# Reading a nanobody interface on a DUF493 protein

The surface this nanobody covers spans helices, strands, a lysine-rich loop and the end of the target's chain. The target is a DUF493 family protein, or possibly one domain of it, from an unclassified Halobacteriovorax. All structures and outcomes here are computed, and none is measured.

Target sequence: MVTELEEFKALLDDQYTWPAPYLFKFIVPKEELKTLETLVEGNQITEKPSKHGKYIAVSFTAVCNSSDIVLDMYKKVSTIPGILSL

Starting nanobody: DVQLVESGGGLVQPGGSLRLSCAASGDTSFIFSMGWYRQAPGKQRELVATIENVLIIKYADSVKGRFTISRDNAKNTVYLQMNSLRPEDTAVYYCNAAGLNDGDKEYDYWGQGTLVTVSS

In silico complex, binder last:
């Protein structure tokens, strides 16, 4: 793990008292939306297409038991080509 | 349309600290990068720090180890914690956000800037 990941984990632990709701936000190319939906299945997601539909903004809130759970979600979706994790 | 509002600038002595905040408002659904640039008198605007992904954080060499960028998605806000300030850090600090415009193309949004003065 690089120093940036440890800084992000520390910021999360400073900002949240776990368990806590965490807002996940992603931007994906439209052709990767189904892949993302499959990986985050079981969450009530909100989807918003960009003006011309090239991209989809995806968000959902999940109750996370620790900052490690948050990082695991980002790691899981990081395999999607063109995804931006926000 | 996106608006960026910076706060937290001011006058501080060398060795001191400041925390800058930048709140984004408007249609923020497609903002994918936020960061800080600065411009000293007579110099070009330069990158200070960006966060382009939760795991992709970049700093100018001159601020590494002294400045920390962070982001709060629930508040659409980015922060810059500036420690061990030096006179050469004196500049107007600008918030920047990169995102998609109405044409699904990358576009840079800028705040109006907040002045940081480091002087004894």
């Amino acid at each position: 793990m690089v120093t940036e990941l440890e800084e992000f984990k520390a910021l999360l632990d400073d900002q949240y008292t776990w368990p806590a709701p965490y807002l996940f936000k992603f931007i994906v190319p439209k052709e990767e939306l189904k892949t993302l939906e499959t990986l985050v299945e079981g969450n009530q997601i909100t989807e918003k297409p960009s003006k011309h539909g090239k991209y989809i903004a995806v968000s959902f809130t999940a109750v996370c038991n620790s900052s490690d759970i948050v990082l695991d979600m980002y790691k899981k979706v990081s395999t999607i080509p063109g995804i931006l994790s926000l | 349309d996106v608006q960026l509002v910076e706060s937290g600038g001011g006058l501080v002595q060398p060795g001191g600290s400041l925390r800058l905040s930048c709140a984004a408002s408007g249609d923020t659904s497609f903002i994918f990068s936020m960061g800080w640039y600065r411009q000293a008198p007579g110099k070009q605007r330069e990158l200070v720090a960006t966060i382009e992904n939760v795991l992709i954080i970049k700093y100018a060499d001159s601020v590494k180890g002294r400045f920390t960028i962070s982001r709060d998605n629930a508040k659409n806000t980015v922060y810059l914690q500036m420690n061990s300030l030096r006179p050469e850090d004196t500049a107007v600090y600008y918030c920047n956000a990169a995102g998609l415009n109405d044409g699904d193309k990358e576009y840079d949004y800028w705040g109006q800037g907040t002045l940081v003065t480091v002087s004894s």

Numbering runs sequentially along each chain, without an antibody scheme. Mutations are always in the binder, whose variable loops are CDR1, CDR2 and CDR3. Each variant is built on and compared with the current lead, the best design so far, beginning with the starting nanobody.

## 1. Y59R, D102Y and D104G

What happens when Y59R in CDR2 joins D102Y and D104G in CDR3? Computed binding goes down. Arg59 forms a salt bridge with the target's Glu7, which Tyr59 only grazed, and Tyr102 rests on the target's Lys51 and His52. Gly104, however, loses aspartate's hydrogen bonds to the target loop from Ser50 to Lys54. No single mutation can be blamed.

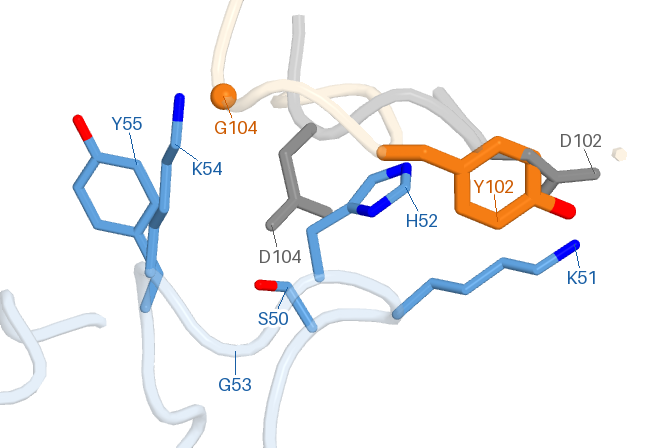
D104G and D102Y near target Ser50 to Tyr55, with old side chains gray, new ones orange and target residues blue. Here and below, any dashes link polar atoms that lie close in one sampled model; only those that persist from model to model count as bonds in the text.

## 2. V54A

Can CDR2 spare some bulk with V54A? Computed binding holds steady, and the lead stays. Alanine keeps valine's contacts with the target's Phe8 and Tyr74 but loses Ser85 and Leu86, including a backbone hydrogen bond to Ser85. A smaller nonpolar residue seems sufficient.

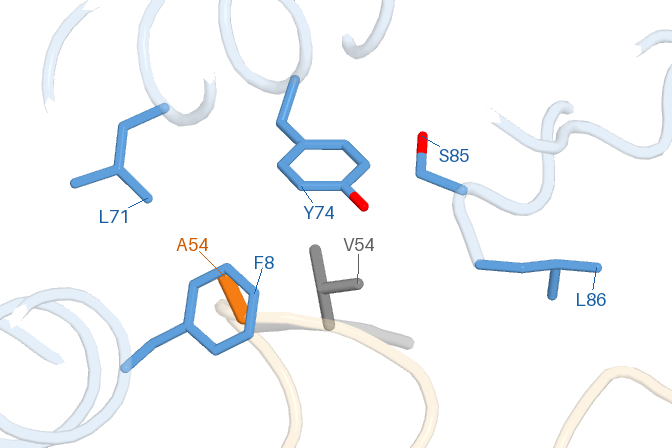
V54A with target Phe8, Tyr74, Ser85 and Leu86.

## 3. E52Y

Does an aromatic ring in CDR2, through E52Y, make a difference? Computed binding barely moves. Glu52 had no stable contact, while tyrosine reaches the target's Leu84. The added contact is not enough to replace the lead.

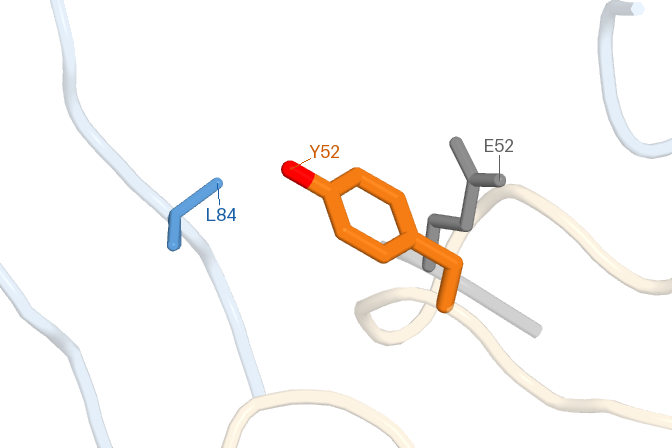
E52Y with target Leu84.

## 4. D27E, S29A and F30D

How does CDR1 take D27E, S29A and F30D together? Computed binding goes down sharply, and no reliable pose emerges. In the lead, Asp27 makes a salt bridge and Ser29 a hydrogen bond with the target's Lys48, while Phe30 lies across a patch including the target's Ile27, Pro49, Tyr55 and Ala57. Putting a charge on that largely nonpolar patch is a plausible cause, though untested alone.

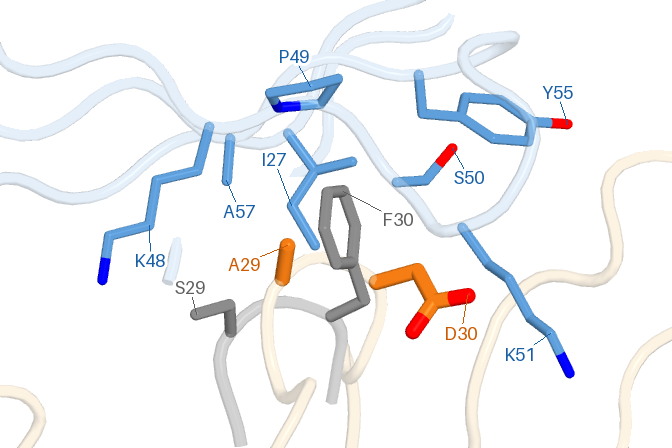
F30D and S29A with target Ile27, Lys48, Pro49 and Tyr55.

## 5. D104E

What does one extra carbon in CDR3 do in D104E? Computed binding is about the same, so the lead stands. Glutamate keeps none of aspartate's contacts with the target's Ser50 to Lys54 loop. That hydrogen-bond network therefore looks less essential than its extent suggests.

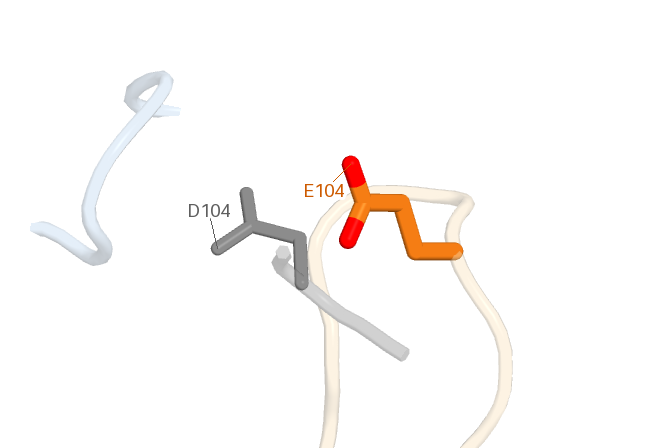
D104E, with the old binder laid onto the new pose and no target residue close enough to draw.

## 6. I57Q, D102H and D104S

Where do I57Q in CDR2 and D102H and D104S in CDR3 take the design? They send computed binding down. Gln57 brushes the target's Glu7 instead of Glu4, His102 contacts its Lys51 and hydrogen-bonds to its His52, and Ser104 loses the loop. As in variant 1, two negative charges vanish beside target lysines, which may be the cost.

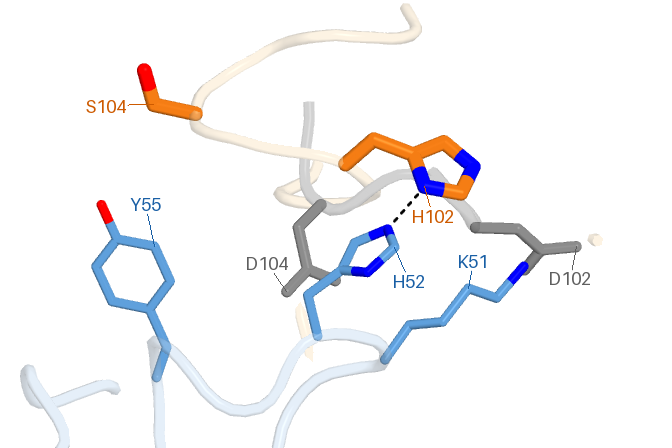
D104S and D102H near target Lys51, His52 and Tyr55, with the old binder laid onto the new pose.

## 7. L100A

What follows from trimming CDR3 with L100A? Computed binding goes down. Alanine still touches the target's Tyr55, as leucine did, while some hydrogen bonds to the target loop shift from the binder's Asp104 to Asp102. Leucine's bulk probably covers the tyrosine better or steadies CDR3.

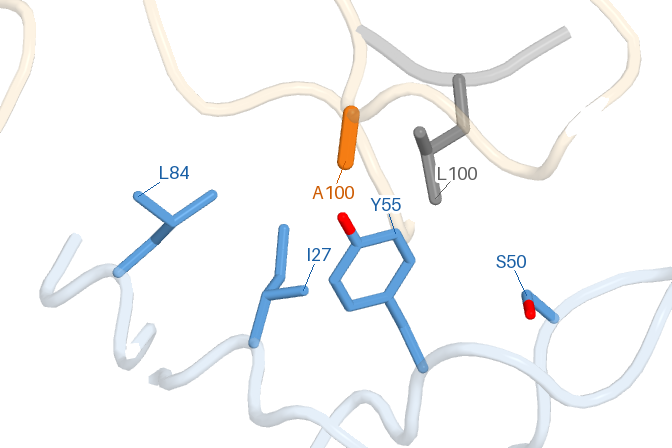
L100A with target Ile27, Ser50, Tyr55 and Leu84.

## 8. F30Y, L100F and D102Y

How do three aromatic substitutions fare, F30Y in CDR1 with L100F and D102Y in CDR3? Down goes computed binding. Tyr30 adds hydrogen bonds to the target backbone but no longer lies against its Pro49 or Ile56. Phe100 extends from the target's Tyr55 to Ile27 and Leu84. Tyr102 keeps its backbone bond to the target's His52, while the binder's Asp104 loses several loop bonds. These effects cannot be separated.

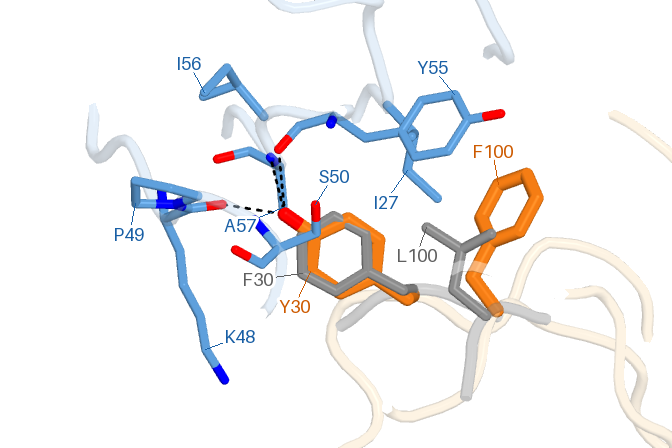
F30Y and L100F with target Ile27, Lys48, Pro49, Tyr55 and Ala57.

## 9. I57R

What does a positive charge in CDR2 bring with I57R? Computed binding goes up, and this variant becomes the current lead. Isoleucine only grazed the target's Glu4, whereas arginine lightly touches Glu4, Glu7, Phe8 and Leu11. No salt bridge appears, but attraction to this acidic helix is a reasonable inference.

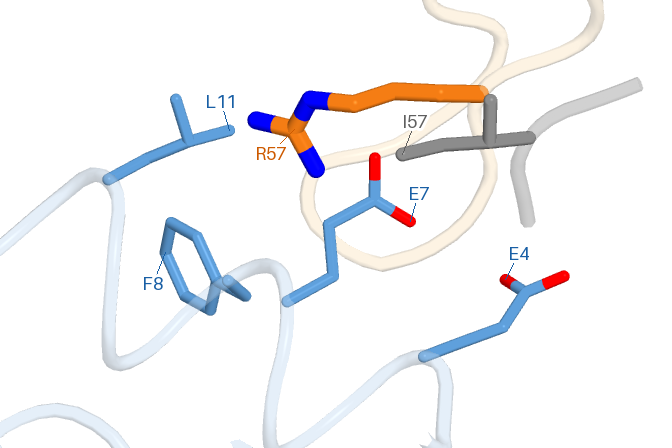
I57R with target Glu4, Glu7, Phe8 and Leu11.

## 10. L100M

Does a more flexible CDR3 side chain, through L100M, matter? Computed binding stays level, and leucine remains. Methionine keeps the target's Tyr55 and adds its Ile27 and Leu84. Set beside alanine, this suggests that enough nonpolar bulk matters more than exact shape.

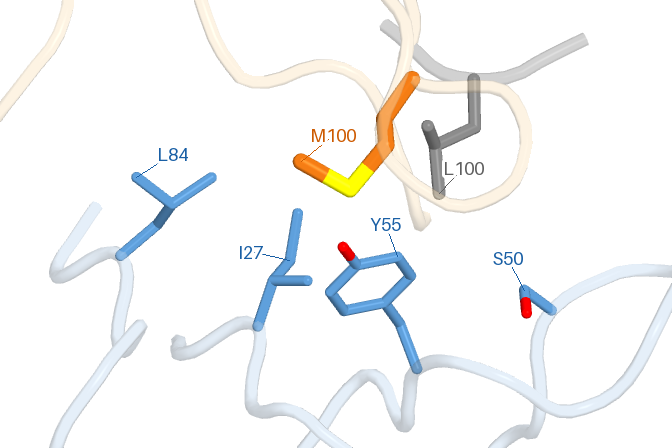
L100M with target Ile27, Tyr55 and Leu84.

## 11. F32Y

What comes of adding a hydroxyl to CDR1 with F32Y? There is no real change in computed binding or in the lead. Both rings rest on the target's Leu84, and the hydroxyl finds no target partner. Elsewhere, the binder's Asn76 gains a hydrogen bond to the target's Lys25.

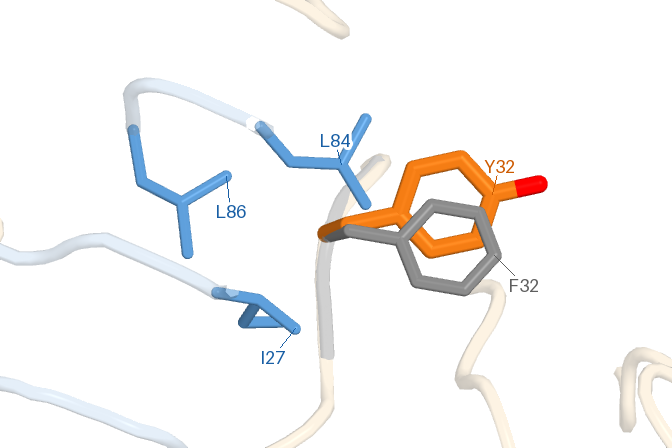
F32Y with target Ile27, Leu84 and Leu86.

## 12. D27V, S29W and Y59T

What about D27V and S29W in CDR1, combined with Y59T in CDR2? Computed binding goes down steeply, leaving no trustworthy pose. Both polar side chains that held the target's Lys48 are gone, as is the tyrosine that skimmed its Glu7. Losing the lysine's partners or crowding it with tryptophan could explain this, but neither is isolated.

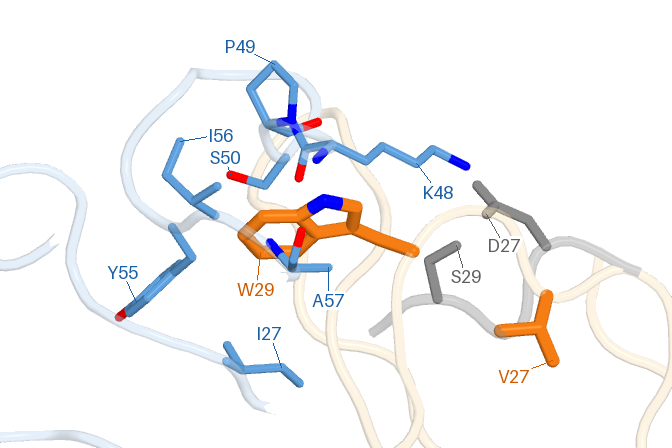
S29W and D27V near target Lys48, Pro49 and Ser50, with the variant laid onto the earlier design's pose.

## 13. R57E

What if R57E reverses the charge in CDR2? Computed binding goes down. In place of arginine's light contacts along the helix, glutamate puts a negative charge close to the target's Glu7. Repulsion is the likely reason, so arginine stays.

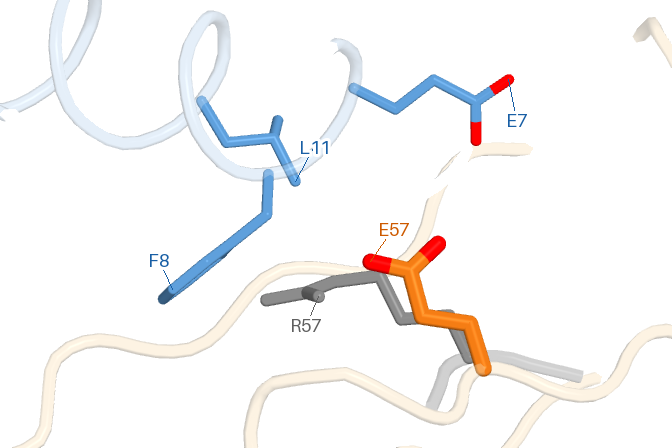
R57E with target Glu7, Phe8 and Leu11.

## 14. F32I

How does CDR1 respond when F32I swaps a ring for a branched chain? Computed binding goes up, giving a new current lead. Isoleucine contacts the target's Leu84 just as phenylalanine did, so the contacts do not explain the gain. Its compact shape may fit better than either ring.

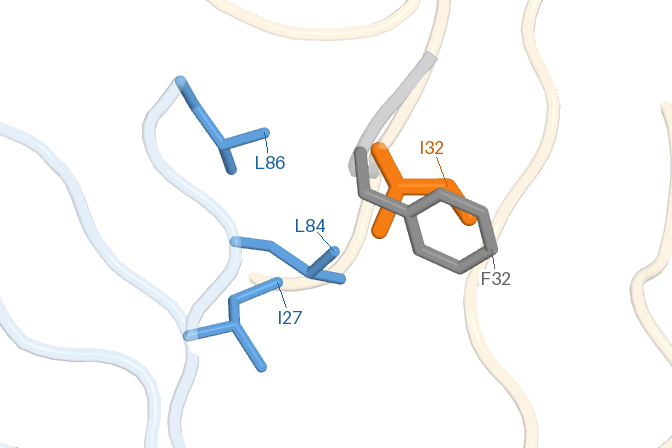
F32I with target Ile27, Leu84 and Leu86.

## 15. N101D

Does another acid in CDR3, from N101D, change things? Computed binding is essentially unmoved, and the lead is kept. Both side chains merely skim the target's Tyr55. The binder's Asp102 gains a hydrogen bond to the backbone of the target's Lys54, while its Ser29 loses packing against the target's Lys48.

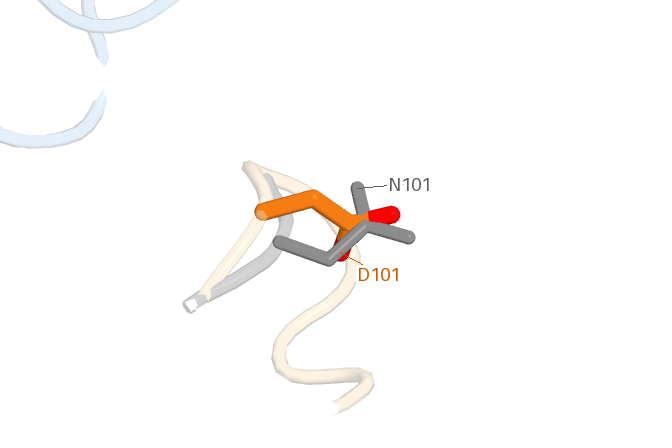
N101D, with no target residue close enough to draw.

## 16. R57I

What happens when R57I restores the original CDR2 residue? Computed binding goes down. In the current lead, arginine lies against the target's Glu7 and Leu11, whereas isoleucine only brushes its Met1, Thr3 and Leu11. This again points to a preference for a long, positive side chain.

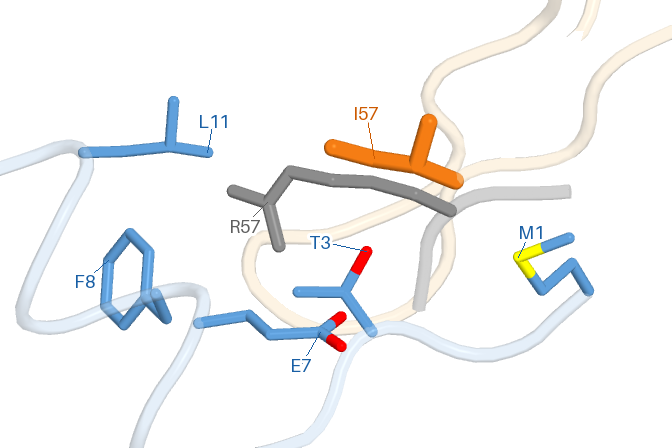
R57I with target Met1, Thr3, Glu7 and Leu11.

## 17. D27W, R57Y and L100F

What results from a ring in each CDR, through D27W, R57Y and L100F? Computed binding goes down by a wide margin. Trp27 touches the target's Lys48 but cannot keep the salt bridge, Tyr57 loses arginine's hold on the helix, and Phe100 adds the target's Leu84 to Tyr55. The binder's Tyr59 also loses a hydrogen bond to the target's Glu7. Removing two complementary charges probably contributes.

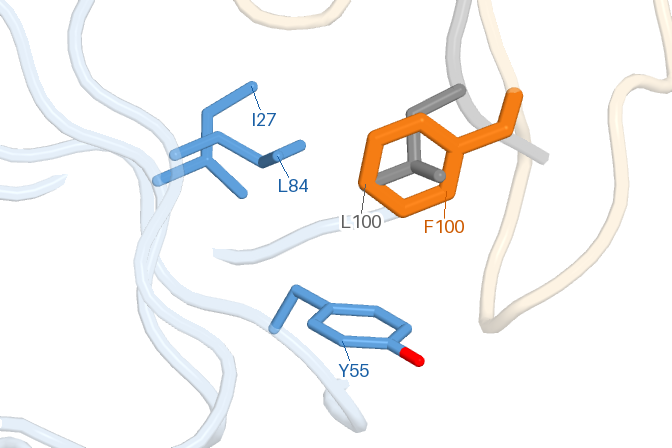
L100F with target Ile27, Tyr55 and Leu84.

## 18. V54A, I56T and N101D

How do V54A and I56T in CDR2 combine with N101D in CDR3? Computed binding goes up, and the variant takes the lead. Thr56 hydrogen-bonds to the target's Glu4, which isoleucine only grazed. Ala54 trades the target's Phe8 for Leu86 and keeps the backbone bond to its Ser85, while Asp101 still skims its Tyr55. V54A and N101D were each neutral alone, which hints at threonine, but the gain belongs to the set.

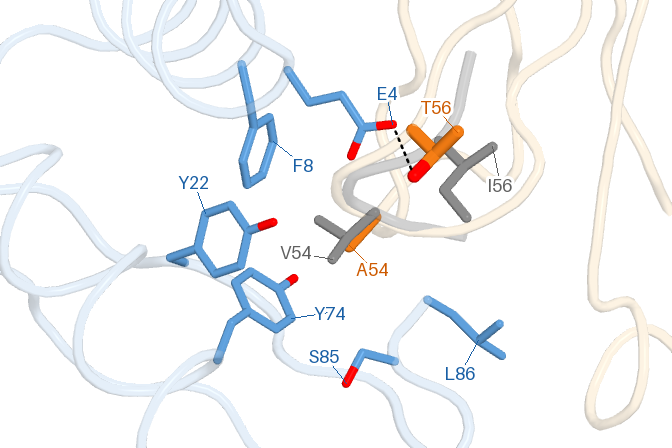
V54A and I56T with target Glu4, Phe8, Tyr74, Ser85 and Leu86.

## The resulting design

Variant 18 is the best overall, carrying F32I, V54A, I56T, I57R and N101D. Its computed binding is far above that of the start, and its interface is predicted with confidence.

Final sequence: DVQLVESGGGLVQPGGSLRLSCAASGDTSFIISMGWYRQAPGKQRELVATIENALTRKYADSVKGRFTISRDNAKNTVYLQMNSLRPEDTAVYYCNAAGLDDGDKEYDYWGQGTLVTVSS

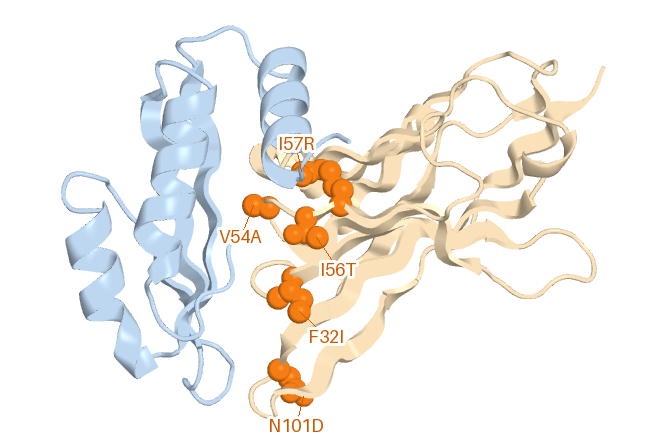
The final complex, with the target pale blue, the binder pale orange and side chains that differ from the start as orange spheres.

## What this target wants

Along the target's acidic helix, the predictions favor arginine at binder position 57, against Glu7 and Leu11, with Thr56 and Tyr59 supplying hydrogen bonds to Glu4 and Glu7. Alanine suffices at binder position 54, where the backbone pairs with the target's Ser85.

In CDR1, they favor keeping Asp27 and Ser29 beside the target's Lys48, and Phe30 on the patch around its Ile27 and Tyr55, although these three were only changed in combinations. Position 32 does better with isoleucine than with a ring near the target's terminal leucines.

In CDR3, they favor leucine or methionine at position 100, against the target's Tyr55, and probably acids at 102 and 104, facing its lysine-rich loop.

The predictions argue against glutamate or isoleucine at binder position 57, alanine at 100, and combinations that strip the acids from CDR1 or CDR3. Extra contacts alone are a poor guide, since several variants gain them with no rise in computed binding.